Scientist: The target is a Fis family transcriptional regulator: MPPNKRNQSQVEQRLIKALTKACETAKKHIEGFVWLTHAADYETFPAGFKVVWVFDTQDNKDFALADGAAGYMVDLTEKALKNADVKVRNVATYVYYDSEEECQRTDSGNWPQRMARKGANRKK

The starting antibody Fv, with heavy (HC) and light (LC) chains each numbered sequentially, is: VH: QVQLVQSGAEVKKPGASVKVSCKAFGYTFTSHFMHWVRQAPGQGLEWVGWIHPKTGLARYAQKFQGRVTMTRDTSISTAYMELSRLRSDDTAVYYCARVLRVTDGALDSWGQGTMVTVSS VL: DIQMTQSPSSVSASVGDRVTIACQASQYIYNNLNWYQQRPGKAPQLLIYKASSLQSGVPSRFSGSGSGTDFTLTINSLQPEDFATYYCQQVFTRPKTFGGGTKLEIK

This is the structural model for those sequences.
């Protein structure tokens, strides 16, 4: 049963705050990391939930992932979700990695459009 | 079809160096990380390192740091692994393997392997 | 470094049997685990990625399960071509460590 609108707003505010802290922490340690964003629909949670870690370039994203930064970013995401009282199983399945360069190339920098496509085949 | 074709077997003496090649076919060589994995006779798989063919940047397992160099020639879609100051316990089959997607690290295509024997 | 422990180190089974192979990580790796099959004298081949996703062309009798630290490869209805050594590999952090392998032999 989804929470009422007041509780949904409180959860969202806690999540924004926790993910902002995760973002600030990661900027200190991951070269090329720029920002993160999330999407959540609390009416159907966890359906459509995603946390996207965005790099400046595709090369910097690919280097970080090849070196194992995914583990670090998943750990930061998990901590942020716990601090916000957001429960999901298998946190890594909701974590995505992207770059400004890739978004510019394929979506002309339109992040709302690009975000909508992430995880589209997961309804099954 | 993706294919990785490696250079032939080598016999070396302790203290020498060996350079193994891995030529890629059927995909865009610069778009996929290449890993090197070795297997001593009768033993399991051991990760050696990876190279990013677009930039030439490479990373190695700590035990090989200082003795291994991974390079590539993008004009002929070929990756190389050079191991120096060879010891008898470097005797192994050396594989190159392509990563399909960096997000899962899956080695979806492997070369046939290159046997390197180090004996006096 | 993350240690990957496979068990058993070898198993004997008959055609048609269900075989289960275990892999344990020394720290939490979520679903960042891949499985490989190596037939005698051949290079390894990818079977399973992300713990449970079946690689294209791999028979459906293979399945993977688990997350965190404990993972399982299952072969339902063993076939003659399945006699091989199986390796898990963690891909959560560098170095990308393999398990010690499980040799599957025909009884």
């Amino acid at each position: 049963m989804p929470p009422n609108k007041r509780n949904q707003s409180q959860v969202e505010q806690r999540l924004i705050k926790a993910l902002t802290k995760a973002c600030e922490t990661a900027k200190k340690h991951i070269e090329g990391f720029v920002w993160l964003t999330h999407a959540a629909d609390y009416e159907t949670f966890p359906a459509g939930f995603k946390v996207v870690w965005v790099f400046d370039t595709q090369d910097n994203k690919d280097f970080a992932l090849a070196d194992g930064a995914a583990g670090y970013m998943v750990d930061l995401t998990e901590k942020a979700l716990k601090n916000a009282d957001v429960k999901v199983r298998n946190v890594a399945t909701y974590v995505y990695y992207d770059s400004e360069e890739e978004c510019q190339r394929t979506d002309s920098g339109n992040w709302p459009q690009r975000m909508a496509r992430k995880g589209a085949n997961r309804k099954k | 079809q993706v294919q990785l074709v490696q250079s032939g077997a080598e016999v070396k003496k302790p203290g020498a160096s060996v350079k193994v090649s891995c030529k890629a076919f059927g995909y865009t060589f610069t778009s996929h990380f290449m890993h090197w994995v070795r297997q001593a006779p009768g033993q399991g798989l051991e990760w050696v390192g990876w190279i990013h063919p677009k930039t030439g940047l490479a990373r190695y397992a700590q035990k090989f740091q200082g003795r291994v160099t991974m390079t590539r020639d993008t004009s002929i879609s070929t990756a190389y692994m050079e191991l120096s100051r060879l010891r008898s316990d470097d005797t192994a089959v050396y594989y190159c393997a392509r990563v399909l997607r960096v997000t899962d690290g899956a080695l979806d295509s492997w070369g046939q392997g290159t046997m390197v024997t180090v004996s006096s | 470094d993350i240690q990957m422990t496979q068990s058993p180190s070898s198993v004997s089974a008959s055609v048609g049997d269900r075989v289960t192979i275990a892999c344990q990580a020394s720290q939490y790796i979520y679903n960042n685990l891949n499985w490989y099959q190596q037939r005698p004298g051949k290079a390894p081949q990818l079977l399973i990625y992300k713990a449970s996703s079946l690689q294209s062309g791999v028979p459906s009798r293979f399945s993977g399960s688990g997350s965190g630290t404990d993972f399982t490869l299952t072969i339902n209805s063993l076939q003659p071509e399945d006699f091989a050594t199986y390796y898990c590999q963690q891909v959560f952090t560098r170095p990308k460590t393999f398990g010690g392998g499980t040799k599957l032999e025909i009884k």

Colleague: Every structure and binding outcome here is predicted rather than measured.

Scientist: LC Tyr30 rests against target Val74, Glu78 and Ala92 and hydrogen-bonds to Asp75 and Glu78. Should I expect LC tyrosine 30 to phenylalanine to leave binding intact, or change it?

Colleague: Predicted binding changes for the better, making this the current lead. Phe30 lies against target Gly71, Val74 and Asp75. The tyrosine's hydrogen bonds disappear, as does the bond from HC Trp50 to the target's Ala66 backbone. The ring's new fit against the helix may outweigh those losses.

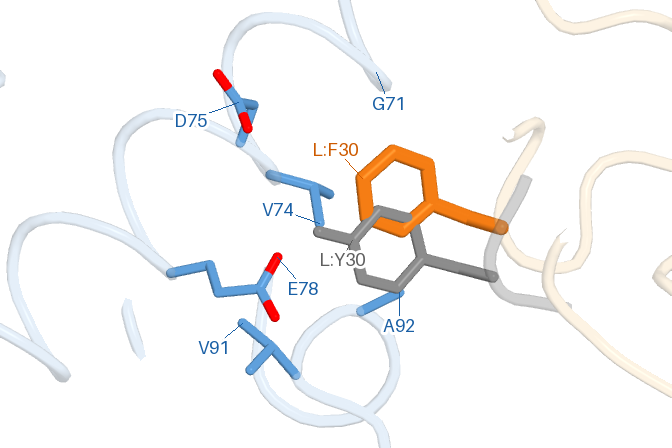
LC tyrosine 30 to phenylalanine, old side chain gray and new orange, with target residues including Gly71, Val74, Asp75 and Glu78 in blue. In every panel, a dashed line is a polar contact in that particular model; a bond that most other predictions lack is treated as absent in the text.

Scientist: HC Thr55 touches target Phe63. If I introduce HC threonine 55 to phenylalanine, does binding go down?

Colleague: Yes, predicted binding drops sharply. No reliable binding arrangement emerges, perhaps because a large ring cannot fit where threonine sits.

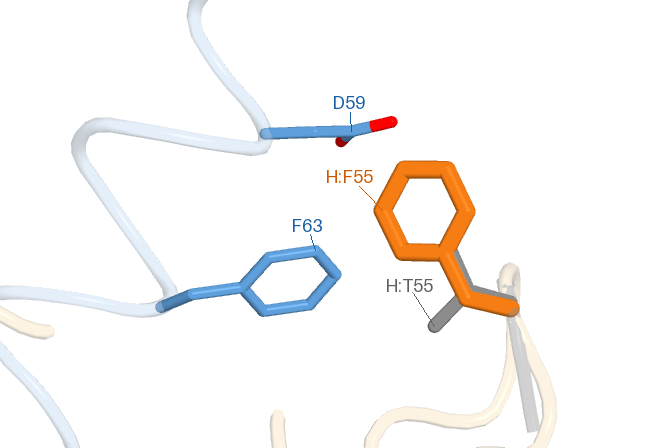
HC threonine 55 to phenylalanine, overlaid on the earlier pose, with target Asp59 and Phe63.

Scientist: HC Phe33 contacts target Asp62, Phe63 and Ala66, while LC Phe30 meets target Gly71, Val74 and Asp75. HC phenylalanine 33 to arginine with LC phenylalanine 30 to isoleucine: keep or toss?

Colleague: Toss; modelled binding is far worse, and the antibody's placement becomes uncertain. Losing aromatic packing is a plausible cause, but either edit could be responsible.

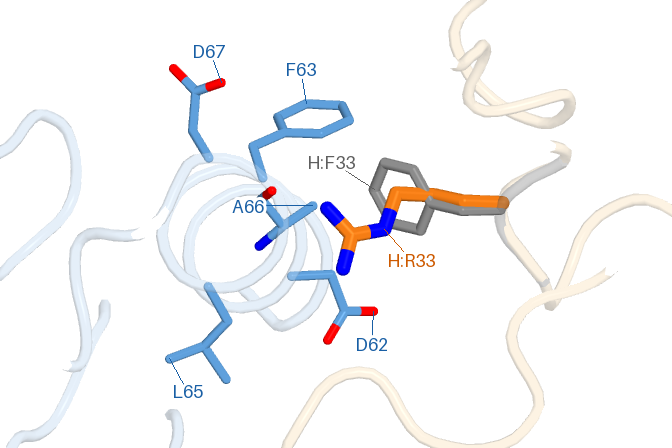
HC phenylalanine 33 to arginine, overlaid on the earlier pose, with target Asp62, Phe63 and Ala66.

Scientist: LC Lys50 has no consistent contact in the current lead, and LC Arg94 forms a salt bridge with target Asp67. Should I expect LC lysine 50 to threonine plus LC arginine 94 to glutamine to change binding?

Colleague: Yes, much for the worse in the prediction, with no dependable complex. Neutral glutamine cannot keep that salt bridge, which may explain it, though the other edit could contribute.

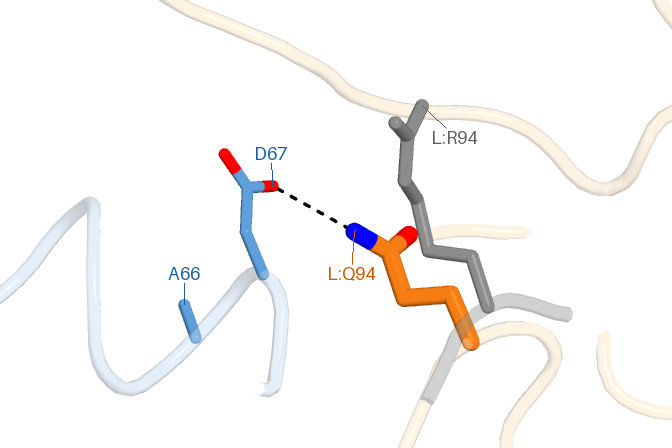
LC arginine 94 to glutamine, with target Ala66 and Asp67.

Scientist: HC His52 leans on target Phe63, and LC Phe92 covers target Gly71. If I introduce HC histidine 52 to tyrosine and LC phenylalanine 92 to histidine, does binding go down?

Colleague: Yes, it is expected to fall steeply, and the contacts cannot be trusted. Tyrosine might crowd Phe63, or the more polar histidine might cover the glycine poorly.

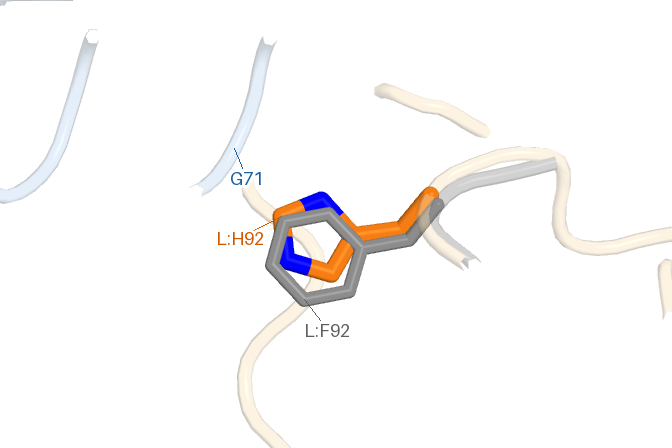
LC phenylalanine 92 to histidine, overlaid on the earlier pose, with target Gly71.

Scientist: Back to the HC ring on target Asp62, Phe63 and Ala66, and the LC ring on target Gly71, Val74 and Asp75. HC phenylalanine 33 to histidine with LC phenylalanine 30 to asparagine: keep or toss?

Colleague: Toss; computed binding worsens greatly, leaving no convincing placement. Both replacements are smaller and more polar, so hydrophobic packing probably suffers at one site or both.

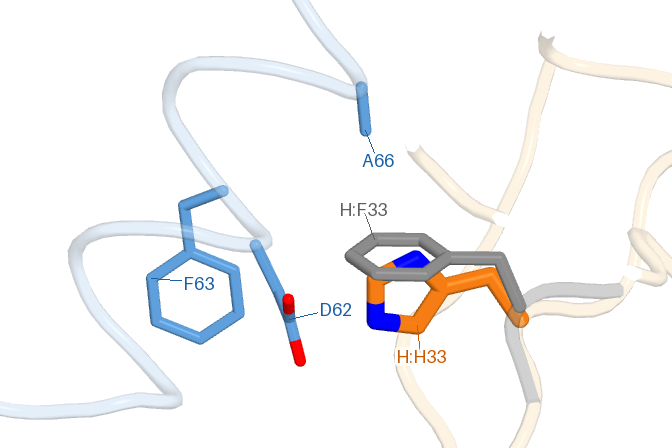
HC phenylalanine 33 to histidine, overlaid on the earlier pose, with target Asp62, Phe63 and Ala66.

Scientist: HC Thr103, in CDR-H3, only grazes target Leu65. Should I expect HC threonine 103 to isoleucine to leave binding intact?

Colleague: No, predicted binding becomes far worse, and the complex is poorly defined. So faint a contact does not explain the loss; this loop position may prefer a polar side chain.

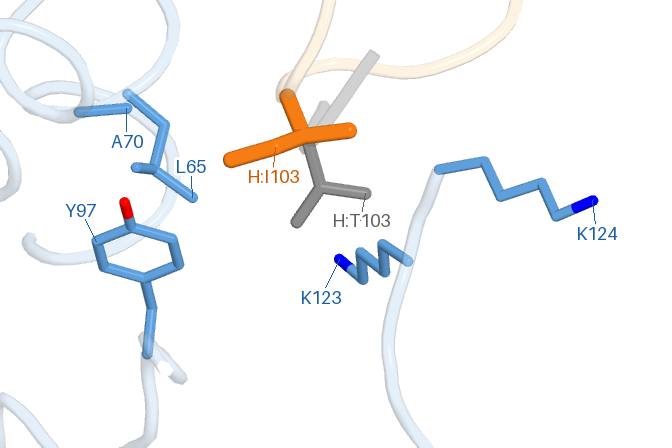
HC threonine 103 to isoleucine, with target Leu65, Ala70 and Tyr97.

Scientist: LC Phe30 still sits on target Gly71, Val74 and Asp75, while LC Pro95 has no stable contact. If I introduce LC phenylalanine 30 to tyrosine and LC proline 95 to threonine, does binding go down?

Colleague: No, predicted binding goes up, and this candidate becomes the current lead. LC Tyr30 again meets target Val74, Glu78 and Ala92 and hydrogen-bonds to Asp75 and Glu78. HC Trp50 regains its bond to the target's Ala66 backbone, and HC Arg59 gains a salt bridge with target Asp67.

LC Thr95 makes no steady contact, yet it is now the only difference from the starting antibody. That suggests it helps indirectly, perhaps by letting CDR-L3 relax.

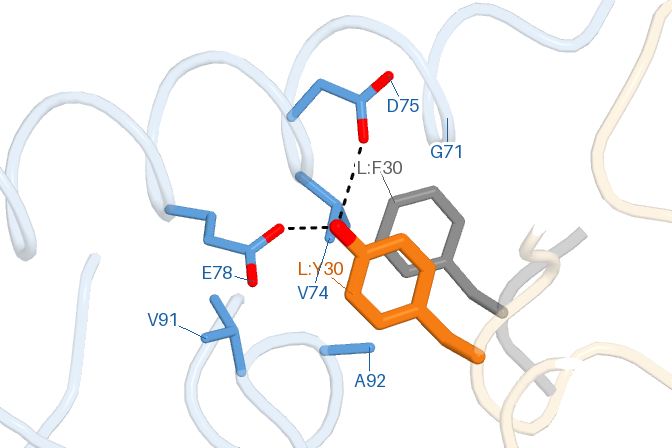
LC phenylalanine 30 to tyrosine, with target Val74, Asp75, Glu78 and Ala92.

Scientist: HC Phe33 retains its contacts with target Asp62, Phe63 and Ala66, and LC Arg94 pairs with target Asp67. HC phenylalanine 33 to isoleucine with LC arginine 94 to aspartate: keep or toss?

Colleague: Toss; expected binding is much weaker, with no credible arrangement. Aspartate would likely repel Asp67, and isoleucine lacks the ring's flat face, but this candidate cannot separate those effects.

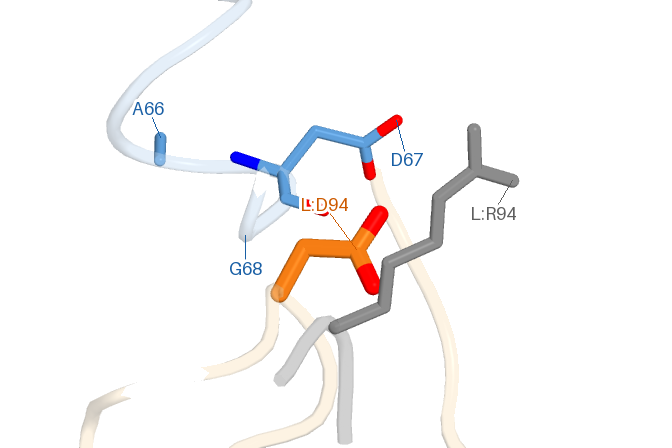
LC arginine 94 to aspartate, overlaid on the earlier pose, with target Ala66, Asp67 and Gly68.

Scientist: LC Phe92 lies over target Gly71, and LC Thr93 brushes target Gly68. Should I expect LC phenylalanine 92 to tyrosine plus LC threonine 93 to serine to leave binding intact, or change it?

Colleague: Modelled binding changes for the worse. Both contacts persist, and LC Tyr30 even adds packing against target Asp75, so the contacts do not explain the decline.

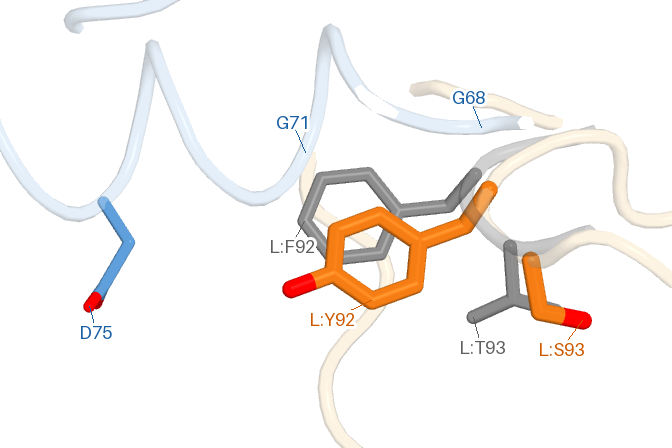
LC phenylalanine 92 to tyrosine and LC threonine 93 to serine, with target Gly68, Gly71 and Asp75.

Scientist: HC Thr55 touches target Phe63, and LC Lys96 hydrogen-bonds to the target's Ala66 backbone. If I introduce HC threonine 55 to asparagine and LC lysine 96 to phenylalanine, does binding go down?

Colleague: Yes, the predicted drop is large, and the antibody finds no clear position. Phenylalanine's side chain cannot donate that hydrogen bond, and asparagine may suit Phe63 less well. Either could matter.

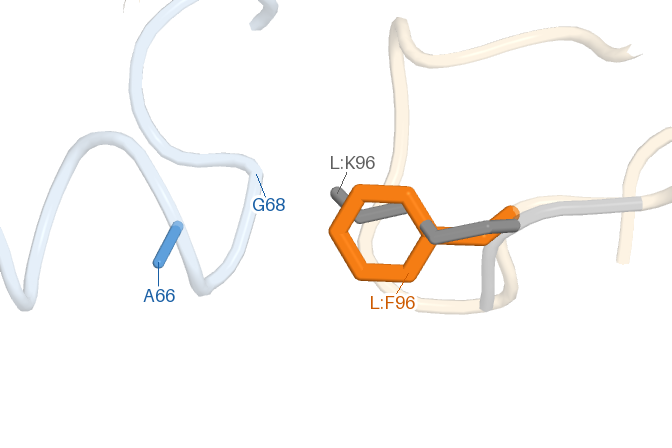
LC lysine 96 to phenylalanine, overlaid on the earlier pose, with target Ala66 and Gly68.

Scientist: HC Arg101 has no lasting contact, and HC Thr103 just reaches target Leu65. HC arginine 101 to asparagine with HC threonine 103 to glutamate: keep or toss?

Colleague: Keep; predicted binding improves, and both edits join the current lead. HC Glu103 rests against target Tyr97, and HC Asn101 lightly touches target Arg122, Lys123 and Lys124. Making the loop less positive plausibly suits that basic tail, though neither edit earns the credit alone.

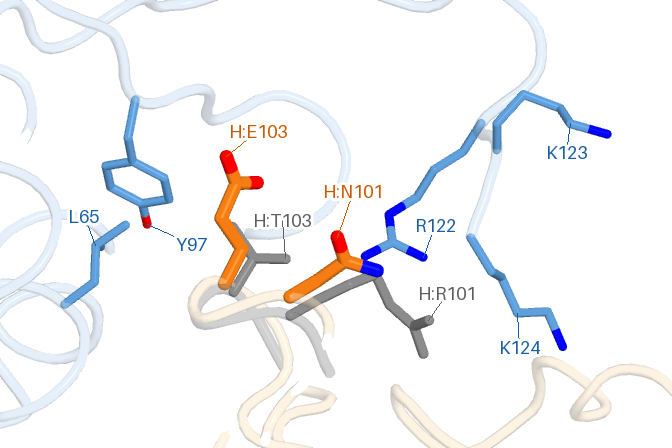
HC arginine 101 to asparagine and HC threonine 103 to glutamate, with target Leu65, Tyr97, Arg122, Lys123 and Lys124.

Scientist: So HC Asn101 skims that tail, while LC Lys96 bonds to the target's Ala66 backbone. If I introduce HC asparagine 101 to arginine and LC lysine 96 to glutamine, does binding go down?

Colleague: Yes, computed binding drops. Neither new residue holds a target contact, and HC Glu103 loses its packing against target Tyr97. Repulsion from the tail, the missing backbone bond, or both may be responsible.

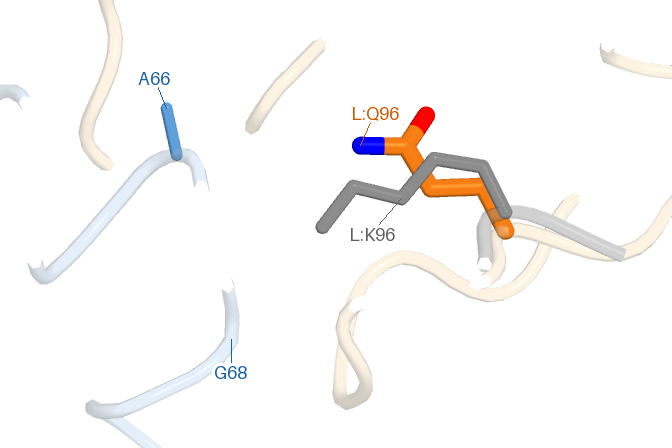
LC lysine 96 to glutamine, with target Ala66 and Gly68.

Scientist: HC Asp104 makes no regular contact with the target. Should I expect HC aspartate 104 to proline to leave binding intact, or change it?

Colleague: It changes greatly for the worse in the prediction, with no trustworthy complex. Direct contacts offer no explanation, but proline may force CDR-H3 into an unsuitable shape.

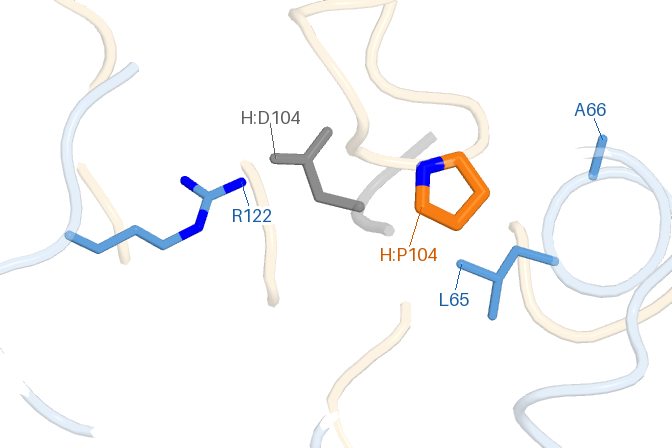
HC aspartate 104 to proline, overlaid on the earlier pose, with target Leu65, Ala66 and Arg122.

Scientist: Which candidate is best overall?

Colleague: The one carrying LC proline 95 to threonine, HC arginine 101 to asparagine and HC threonine 103 to glutamate. It is predicted to bind far better than the starting antibody, with moderate confidence in its interface: VH: QVQLVQSGAEVKKPGASVKVSCKAFGYTFTSHFMHWVRQAPGQGLEWVGWIHPKTGLARYAQKFQGRVTMTRDTSISTAYMELSRLRSDDTAVYYCARVLNVEDGALDSWGQGTMVTVSS VL: DIQMTQSPSSVSASVGDRVTIACQASQYIYNNLNWYQQRPGKAPQLLIYKASSLQSGVPSRFSGSGSGTDFTLTINSLQPEDFATYYCQQVFTRTKTFGGGTKLEIK

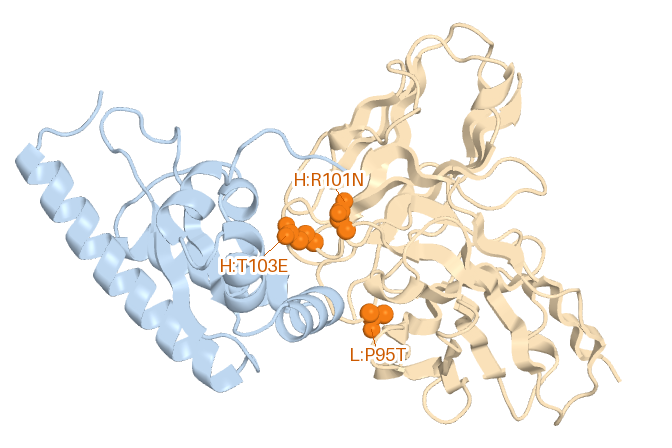
The final complex, target pale blue and binder pale orange, with side chains that differ from the start as orange spheres.

Scientist: What does this target want from a binder?

Colleague: The predictions favor hydrophobic packing on its helical surface, bordered by positive charges. HC Phe33, His52, Thr55 and Leu57 surround target Phe63, HC Val102 meets target Leu65, and LC Phe92 covers target Gly71. LC position 30 suits an aromatic ring, either tyrosine or phenylalanine. HC Lys54 pairs with target Asp59, HC Arg59 and LC Arg94 pair with target Asp67, and HC Trp50 and LC Lys96 donate hydrogen bonds to the target's Ala66 backbone.

They also favor threonine at LC 95, and the less positive combination of HC Asn101 and Glu103 near the target's Tyr97 and basic tail. They disfavor phenylalanine at HC 55, isoleucine at HC 103 and proline at HC 104. Replacing HC Phe33 or LC Phe92, Arg94 or Lys96 also looks risky, although that evidence comes only from paired edits.